User: My target is a META domain-containing protein from Dokdonia sp. Hel1_53, possibly just one domain of it, and my binder is a nanobody.

Target: MGPRFAGYFTITQLGDKTLMTNRPTFNIDNQLRRIQGFAGCNTYNAAFTEGGGKLEIVAPLATKKACADGMDIEQKFTEALPKVNAFTIEKNILILFDKERNVLLKAKPTDI

Starting nanobody: EVQLVESGGGLVQAGGSLRLSCVASGITFSSEFMAWYRQPPGNERDWVATILDDRTQYADSVKGRFTVSRDNAKNTLYLQMNSLEPEDTATYYCWDFGRKIWGQGTLVTVSS

Modelled complex:
Amino acid sequence: MGPRFAGYFTITQLGDKTLMTNRPTFNIDNQLRRIQGFAGCNTYNAAFTEGGGKLEIVAPLATKKACADGMDIEQKFTEALPKVNAFTIEKNILILFDKERNVLLKAKPTDI
Amino acid sequence: EVQLVESGGGLVQAGGSLRLSCVASGITFSSEFMAWYRQPPGNERDWVATILDDRTQYADSVKGRFTVSRDNAKNTLYLQMNSLEPEDTATYYCWDFGRKIWGQGTLVTVSS
């Protein structure tokens, strides 16, 4: 049995791209079954279900502001969420996978 | 001190209606995510509804029967509950995702 989907993470890799700015975050509350965070420009909230390393992210809501930076990152992040099928957390690195086990993103614990 | 205070709970027969209120004090309502959760006797808290501005989402078990709304001028979140069923019996809580605070809860009992 693997770890629960929980914790505070900052995305460092989205697809093949390493992110240095406007990095999305996952603030994951397993009791509430909710994810909240920064998506690149806007903040968002989404529901999830998980079990045995499987993960589904559904029903995202996000604020609707426009930003000079980060809109492209947000678009790619938002497009990745419905593709999520599984996760791992090993040595505090979060990795999300699609149903073919391709890596969608990697994230590290959020700095204080 | 920041507080959320729920009210409007009570005893109602199946098929009836109630309107719950959650009033914020010591804070101003933001445009951020607010939610209703409920805790049936002897069970975990379950998500009921989320609101961001005029956009809403509902758990499948309450869709079409419950409506979440907010009045920022009164600093109040509402949950209109129609066509109540015994399975809706629970303590209802409001939740502020931004500030990560709960209200004290208000008990709803639906008799058959």
């Amino acid at each position: 049995m693997g770890p629960r989907f929980a914790g505070y993470f900052t995305i460092t890799q989205l697809g093949d791209k390493t992110l240095m700015t406007n990095r999305p975050t996952f603030n994951i509350d397993n009791q509430l079954r909710r994810i909240q965070g920064f998506a690149g420009c806007n903040t968002y909230n989404a529901a999830f279900t998980e079990g045995g390393g499987k993960l589904e992210i559904v029903a995202p809501l996000a604020t609707k502001k426009a930003c000079a930076d980060g809109m492209d990152i947000e678009q790619k992040f938002t497009e990745a969420l419905p593709k999520v099928n599984a996760f791992t957390i090993e040595k505090n690195i979060l990795i999300l996978f699609d149903k073919e086990r391709n890596v969608l993103l990697k994230a590290k614990p959020t700095d204080i | 001190e920041v507080q959320l205070v729920e009210s409007g709970g009570g005893l109602v027969q199946a098929g009836g209606s109630l309107r719950l209120s959650c009033v914020a004090s010591g804070i101003t309502f933001s445009s951020e995510f607010m939610a209703w959760y409920r805790q049936p006797p002897g069970n975990e808290r379950d998500w009921v509804a989320t609101i961001l501005d005029d956009r809403t989402q509902y758990a499948d078990s309450v869709k079409g029967r419950f409506t979440v709304s907010r009045d920022n001028a009164k600093n109040t979140l509402y949950l209109q509950m129609n066509s109540l069923e015994p399975e809706d019996t629970a303590t209802y809580y409001c939740w502020d995702f931004g500030r990560k605070i709960w209200g004290q809860g208000t008990l709803v009992t639906v008799s058959s």

Where is the site?

Expert: It spans target strand residues R33, R34, Q36, T43, Y44, N45 and A47, plus loop residues L32 and A59 through K64. Numbering is sequential along each chain, with no antibody scheme. All structures here are models, so every effect on binding is a prediction, not a measurement.

User: What does L52E do in the nanobody's CDR2?

Expert: It ranks lower than the starting design, which remains the parent, meaning the best design so far. The substitution trades a hydrophobic side chain for a charge, but neither sequence has a reliable pose, so contacts cannot explain the result.

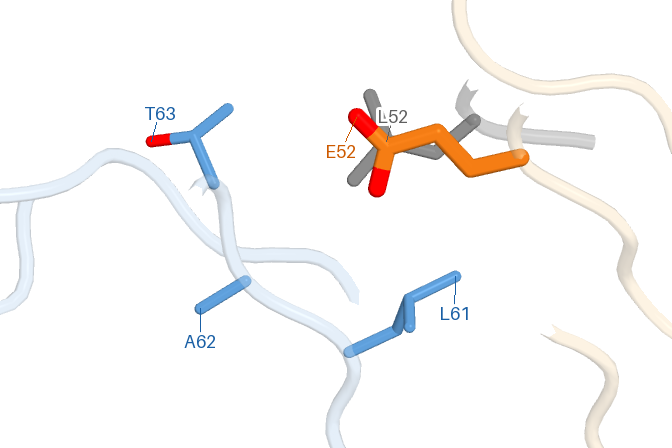
L52E near target L61, A62 and T63, with the old side chain gray, the new one orange and target residues blue. Each close-up shows one of several predicted models, with close polar atoms joined by dashes; the text counts only contacts that most of the models share.

User: And F33P, in CDR1?

Expert: Predicted affinity falls. Proline removes an aromatic ring and constrains the backbone, though with both poses uncertain, neither effect can be singled out.

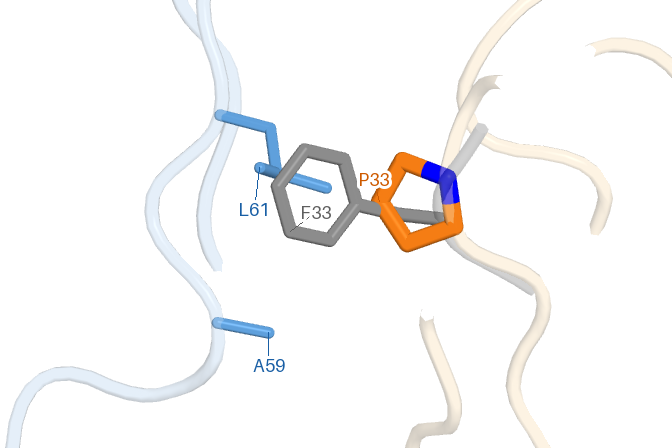
An overlay of F33P near target A59 and L61.

User: What about F33T?

Expert: This variant also ranks below the parent. Again there is no dependable pose, but both losses hint that the ring is useful.

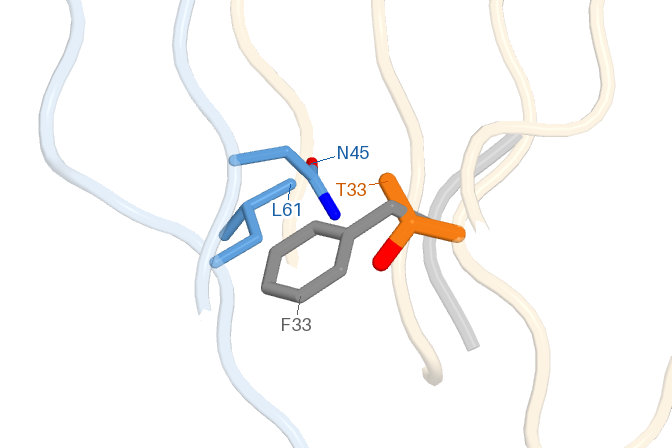
An overlay of F33T near target N45 and L61.

User: How does F97G fare in CDR3?

Expert: It is predicted to impair binding, so the starting design stays. Glycine removes the side chain and loosens the loop, but the models are too uncertain to identify a lost contact.

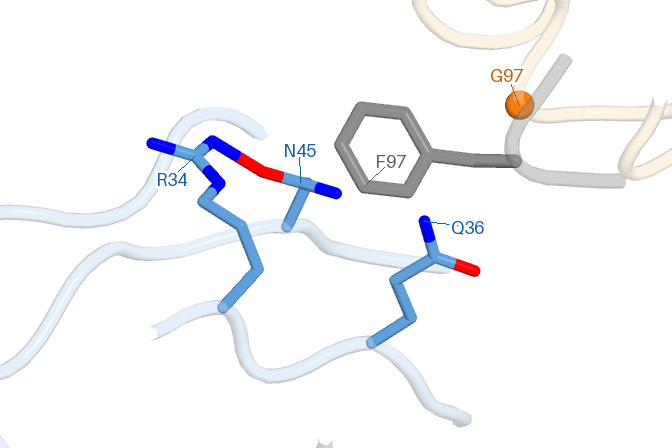
F97G beside target R34, Q36 and N45.

User: What if D53E and Q57T come together in CDR2?

Expert: The pair ranks higher and becomes the parent. A credible pose emerges, with binder T57 resting against target A59 and L61, while E53 makes no consistent contact. Short, branched threonine plausibly suits that hydrophobic patch, but neither substitution is tested alone.

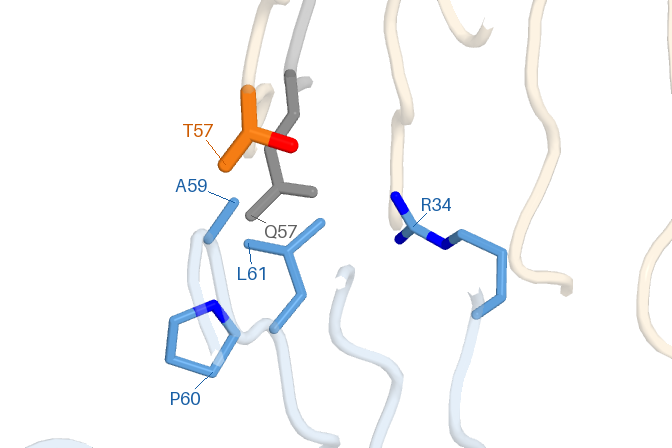
Q57T with target R34, A59, P60 and L61.

User: What happens with R55H?

Expert: Predicted affinity falls sharply. In the parent, binder R55 hydrogen-bonds to the backbone of target A62 and lies against K64, despite their like charges. The variant has no reliable pose, perhaps because histidine lacks the reach to keep that bond.

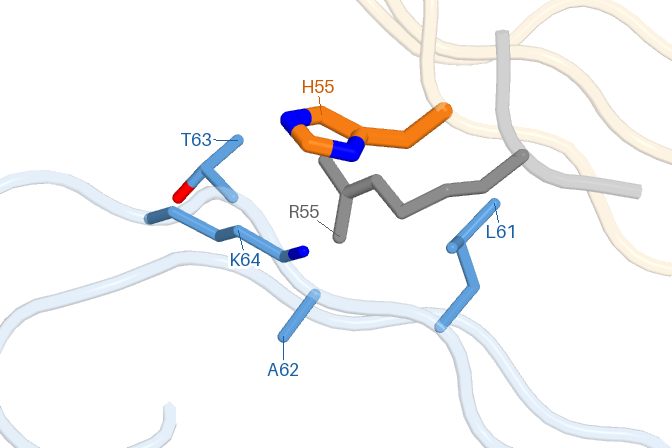
R55H beside target L61 through K64.

User: How about F33Y with T57V?

Expert: Together they are expected to enhance affinity, and both carry forward. Binder Y33 keeps phenylalanine's packing against target Y44, N45 and L61, and adds hydrogen bonds to T43, including its backbone. V57 touches A59 and L61 as threonine does. The new hydroxyl is a plausible source of the gain, though this pairing does not isolate it.

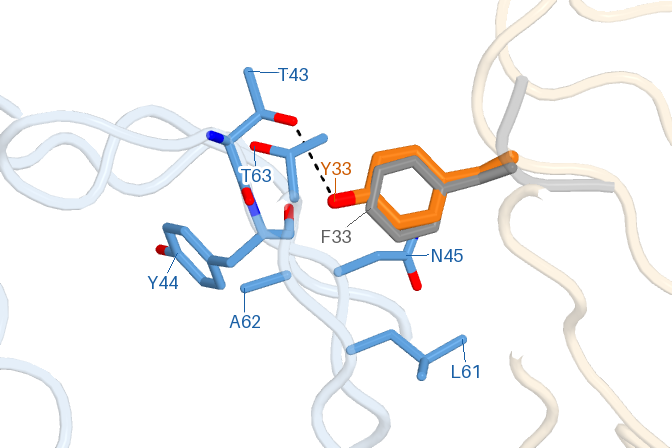
F33Y among target T43, Y44, N45 and L61.

User: And T50L with R55S?

Expert: This variant ranks far lower, with no dependable pose. The parent's T50 hydrogen-bonds to target R34 and contacts L61. Leucine's side chain cannot make that bond, and serine is probably too short to replace R55 at target A62. Either could be responsible.

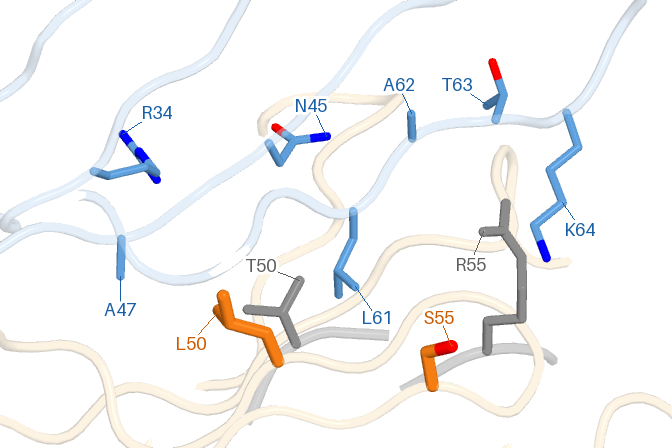
T50L and R55S with target R34, L61, A62 and K64.

User: What comes of Y33K with I51L?

Expert: They are predicted to impair binding severely, and the pose becomes uncertain. Lysine replaces the ring lying against target Y44, N45 and L61. Binder I51 only grazes L61, so position 33 is the likelier cause.

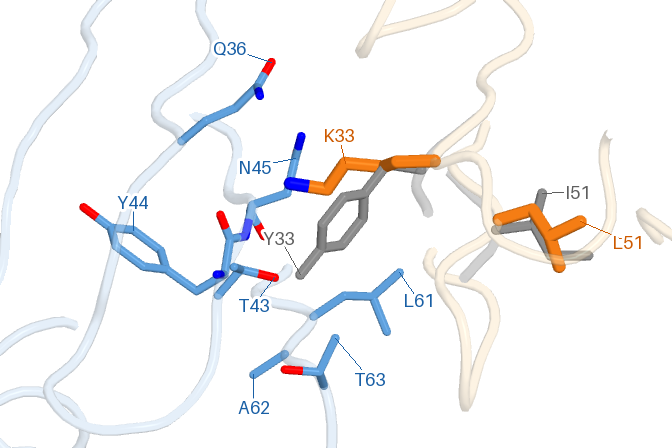
An overlay of Y33K and I51L near target T43, Y44, N45 and L61.

User: And Y33K alone?

Expert: It too ranks far below the parent and lacks a reliable pose, so I51L is not needed for the loss. A flexible, charged chain seems a poor substitute for a flat ring that holds a hydroxyl toward target T43.

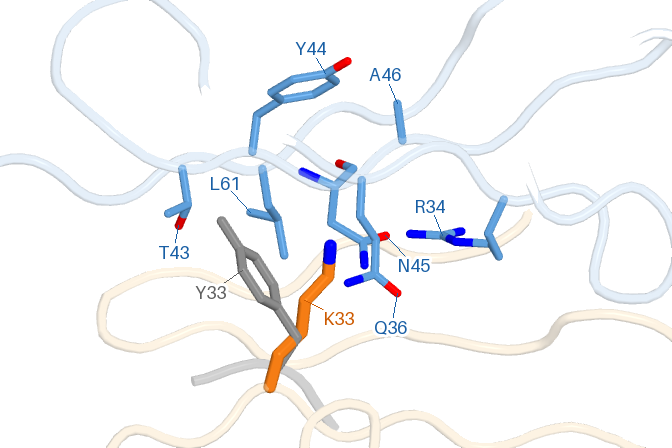
An overlay of Y33K near target T43, Y44, N45 and L61.

User: What does F97K do?

Expert: It is expected to reduce affinity greatly. Binder F97 lies against target R34 and Q36, whereas the lysine variant cannot be placed with confidence. An aromatic face can pair well with arginine, while another positive charge may repel it.

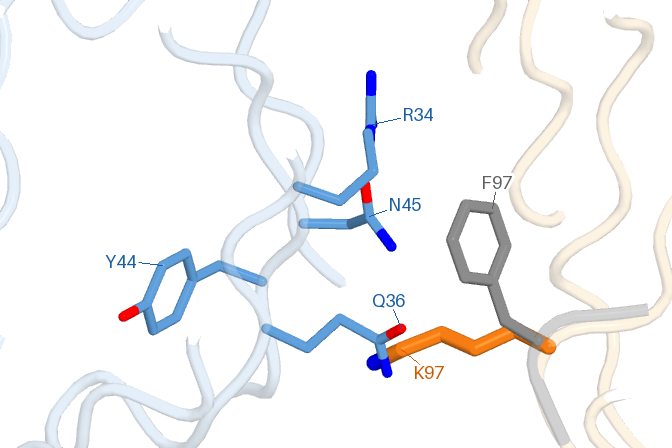
An overlay of F97K near target R34 and Q36.

User: How do Y33Q and T50I fare together?

Expert: Predicted affinity falls steeply, and no clear pose remains. Glutamine could hydrogen-bond but lacks tyrosine's broad packing surface, while isoleucine lacks the hydroxyl that binder T50 can offer target R34. Their effects cannot be separated.

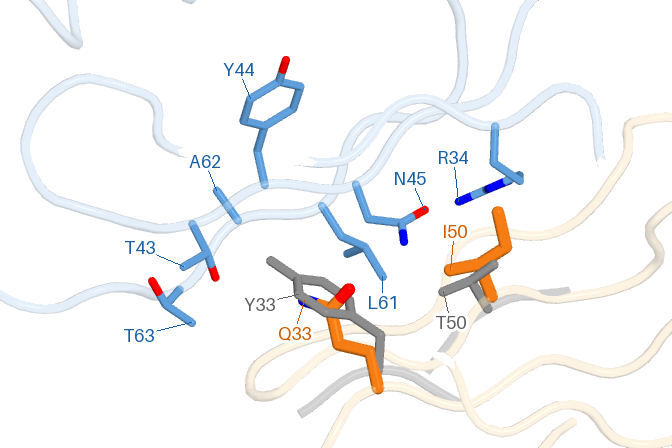
An overlay of Y33Q and T50I near target R34, T43, Y44 and L61.

User: What about Y33A with V57G?

Expert: The pair ranks much lower, without a trustworthy pose. Both substitutions strip away side chains that meet target L61, probably also giving up the bonds to T43 and the packing against A59.

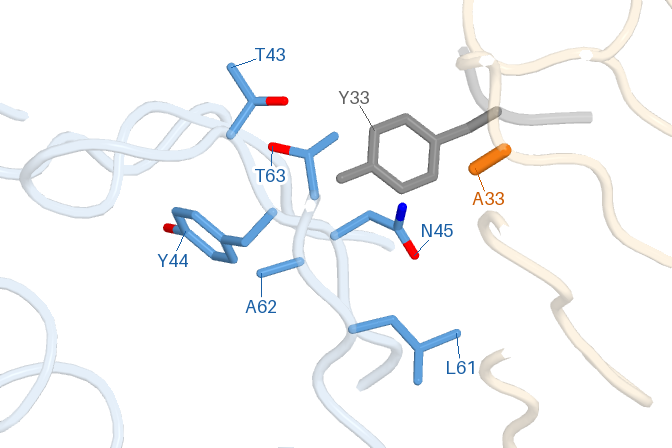
Y33A with target T43, Y44, N45 and L61.

User: And T56S, in CDR2?

Expert: It is predicted to improve binding and becomes the parent. Serine drops a methyl group, but both residues only brush target L61, so the contacts leave the gain unexplained.

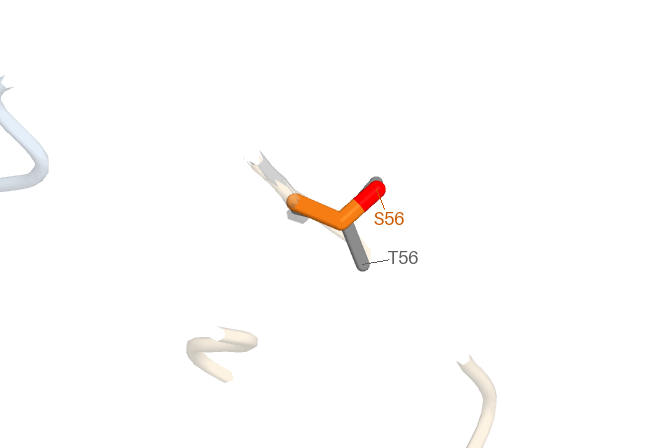
T56S, with no target residue close enough to be drawn.

User: What happens with Y33I and I51R?

Expert: This variant ranks far lower and has no convincing pose. The parent's Y33 now hydrogen-bonds to the backbone of target Y44 as well as to T43, which isoleucine's side chain cannot do. Arginine also puts a long, charged chain at a hydrophobic binder position, so both may contribute.

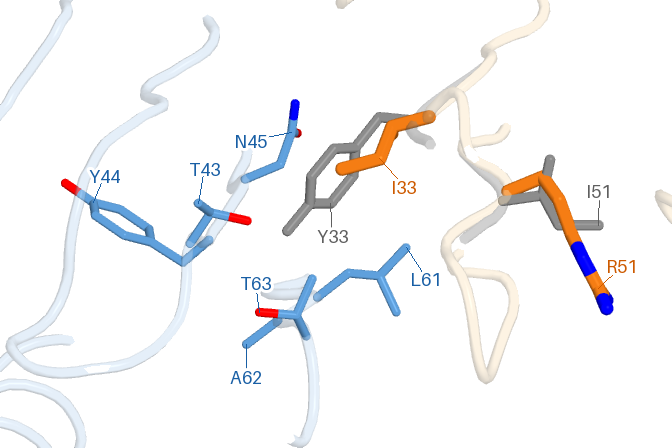
An overlay of Y33I and I51R near target T43, Y44, N45 and L61.

User: What does V57T do?

Expert: Predicted affinity rises, and the substitution carries forward. Threonine meets target A59 and L61 just as valine does, while binder framework residue Y37 gains contact with target R34. A subtle shift in pose may help, though the local contacts do not show why. This suggests that the earlier paired gain owes more to F33Y than to T57V.

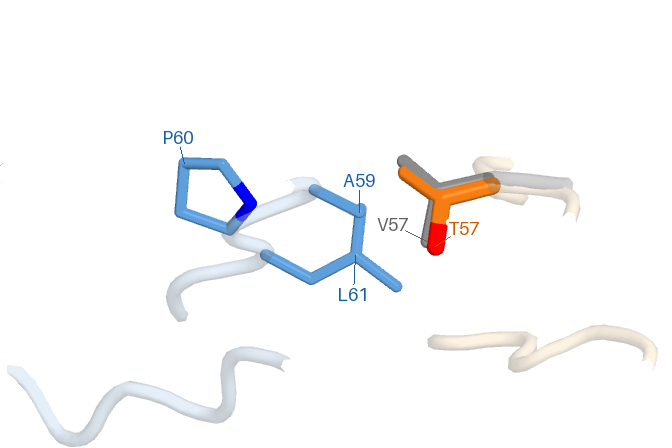
V57T beside target A59, P60 and L61.

User: And T57F?

Expert: It is expected to reduce affinity sharply, so the parent keeps T57. No reliable pose remains, possibly because the ring is too bulky for the space beside target A59 and L61 that threonine and valine fit.

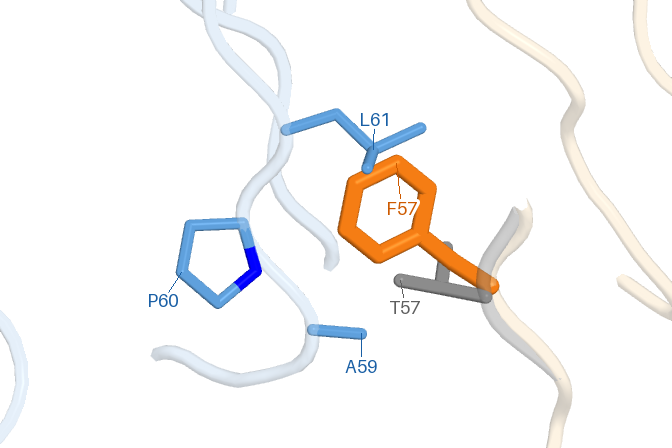
An overlay of T57F near target A59, P60 and L61.

User: Which design is best overall?

Expert: The one carrying F33Y, D53E, T56S and Q57T. It ranks far above the start, and its predicted interface is moderately confident.

Final nanobody: EVQLVESGGGLVQAGGSLRLSCVASGITFSSEYMAWYRQPPGNERDWVATILEDRSTYADSVKGRFTVSRDNAKNTLYLQMNSLEPEDTATYYCWDFGRKIWGQGTLVTVSS

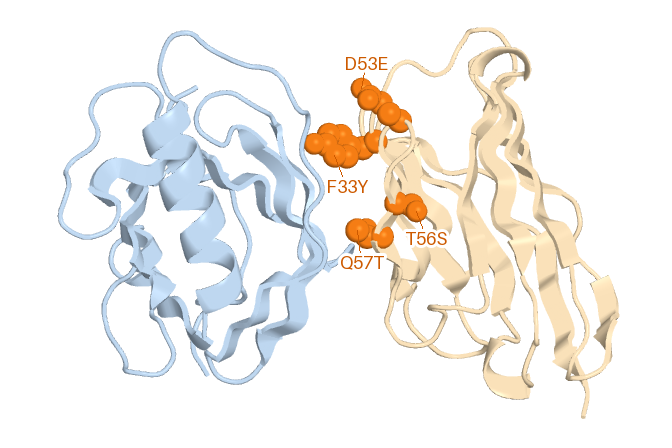
The whole final complex, with the target pale blue, the binder pale orange and side chains that differ from the start as orange spheres.

User: So what does this target want from a binder?

Expert: The predictions favor covering target L61 with binder Y33, T50, L52 and T57, backed by hydrogen bonds nearby. Position 33 does best with tyrosine, whose ring packs against target Y44, N45 and L61 while its hydroxyl can reach T43 and the neighboring backbone. Position 57 suits a small branched residue, preferably threonine. The models favor keeping R55 for its bond to the target A62 backbone and an aromatic F97 against target R34, Q36 and N45. T50 bonds to target R34, although it is only ever changed alongside another residue.

Binder Y37, W95 and W102 surround target L32, and W47 lies against target R34, A47 and A59. These aromatic contacts are modeled but untested by substitution.

The predictions argue against nonaromatic residues at 33, glycine or lysine at 97, shorter side chains at 55, a bulky ring at 57 and, less certainly, an acid at 52.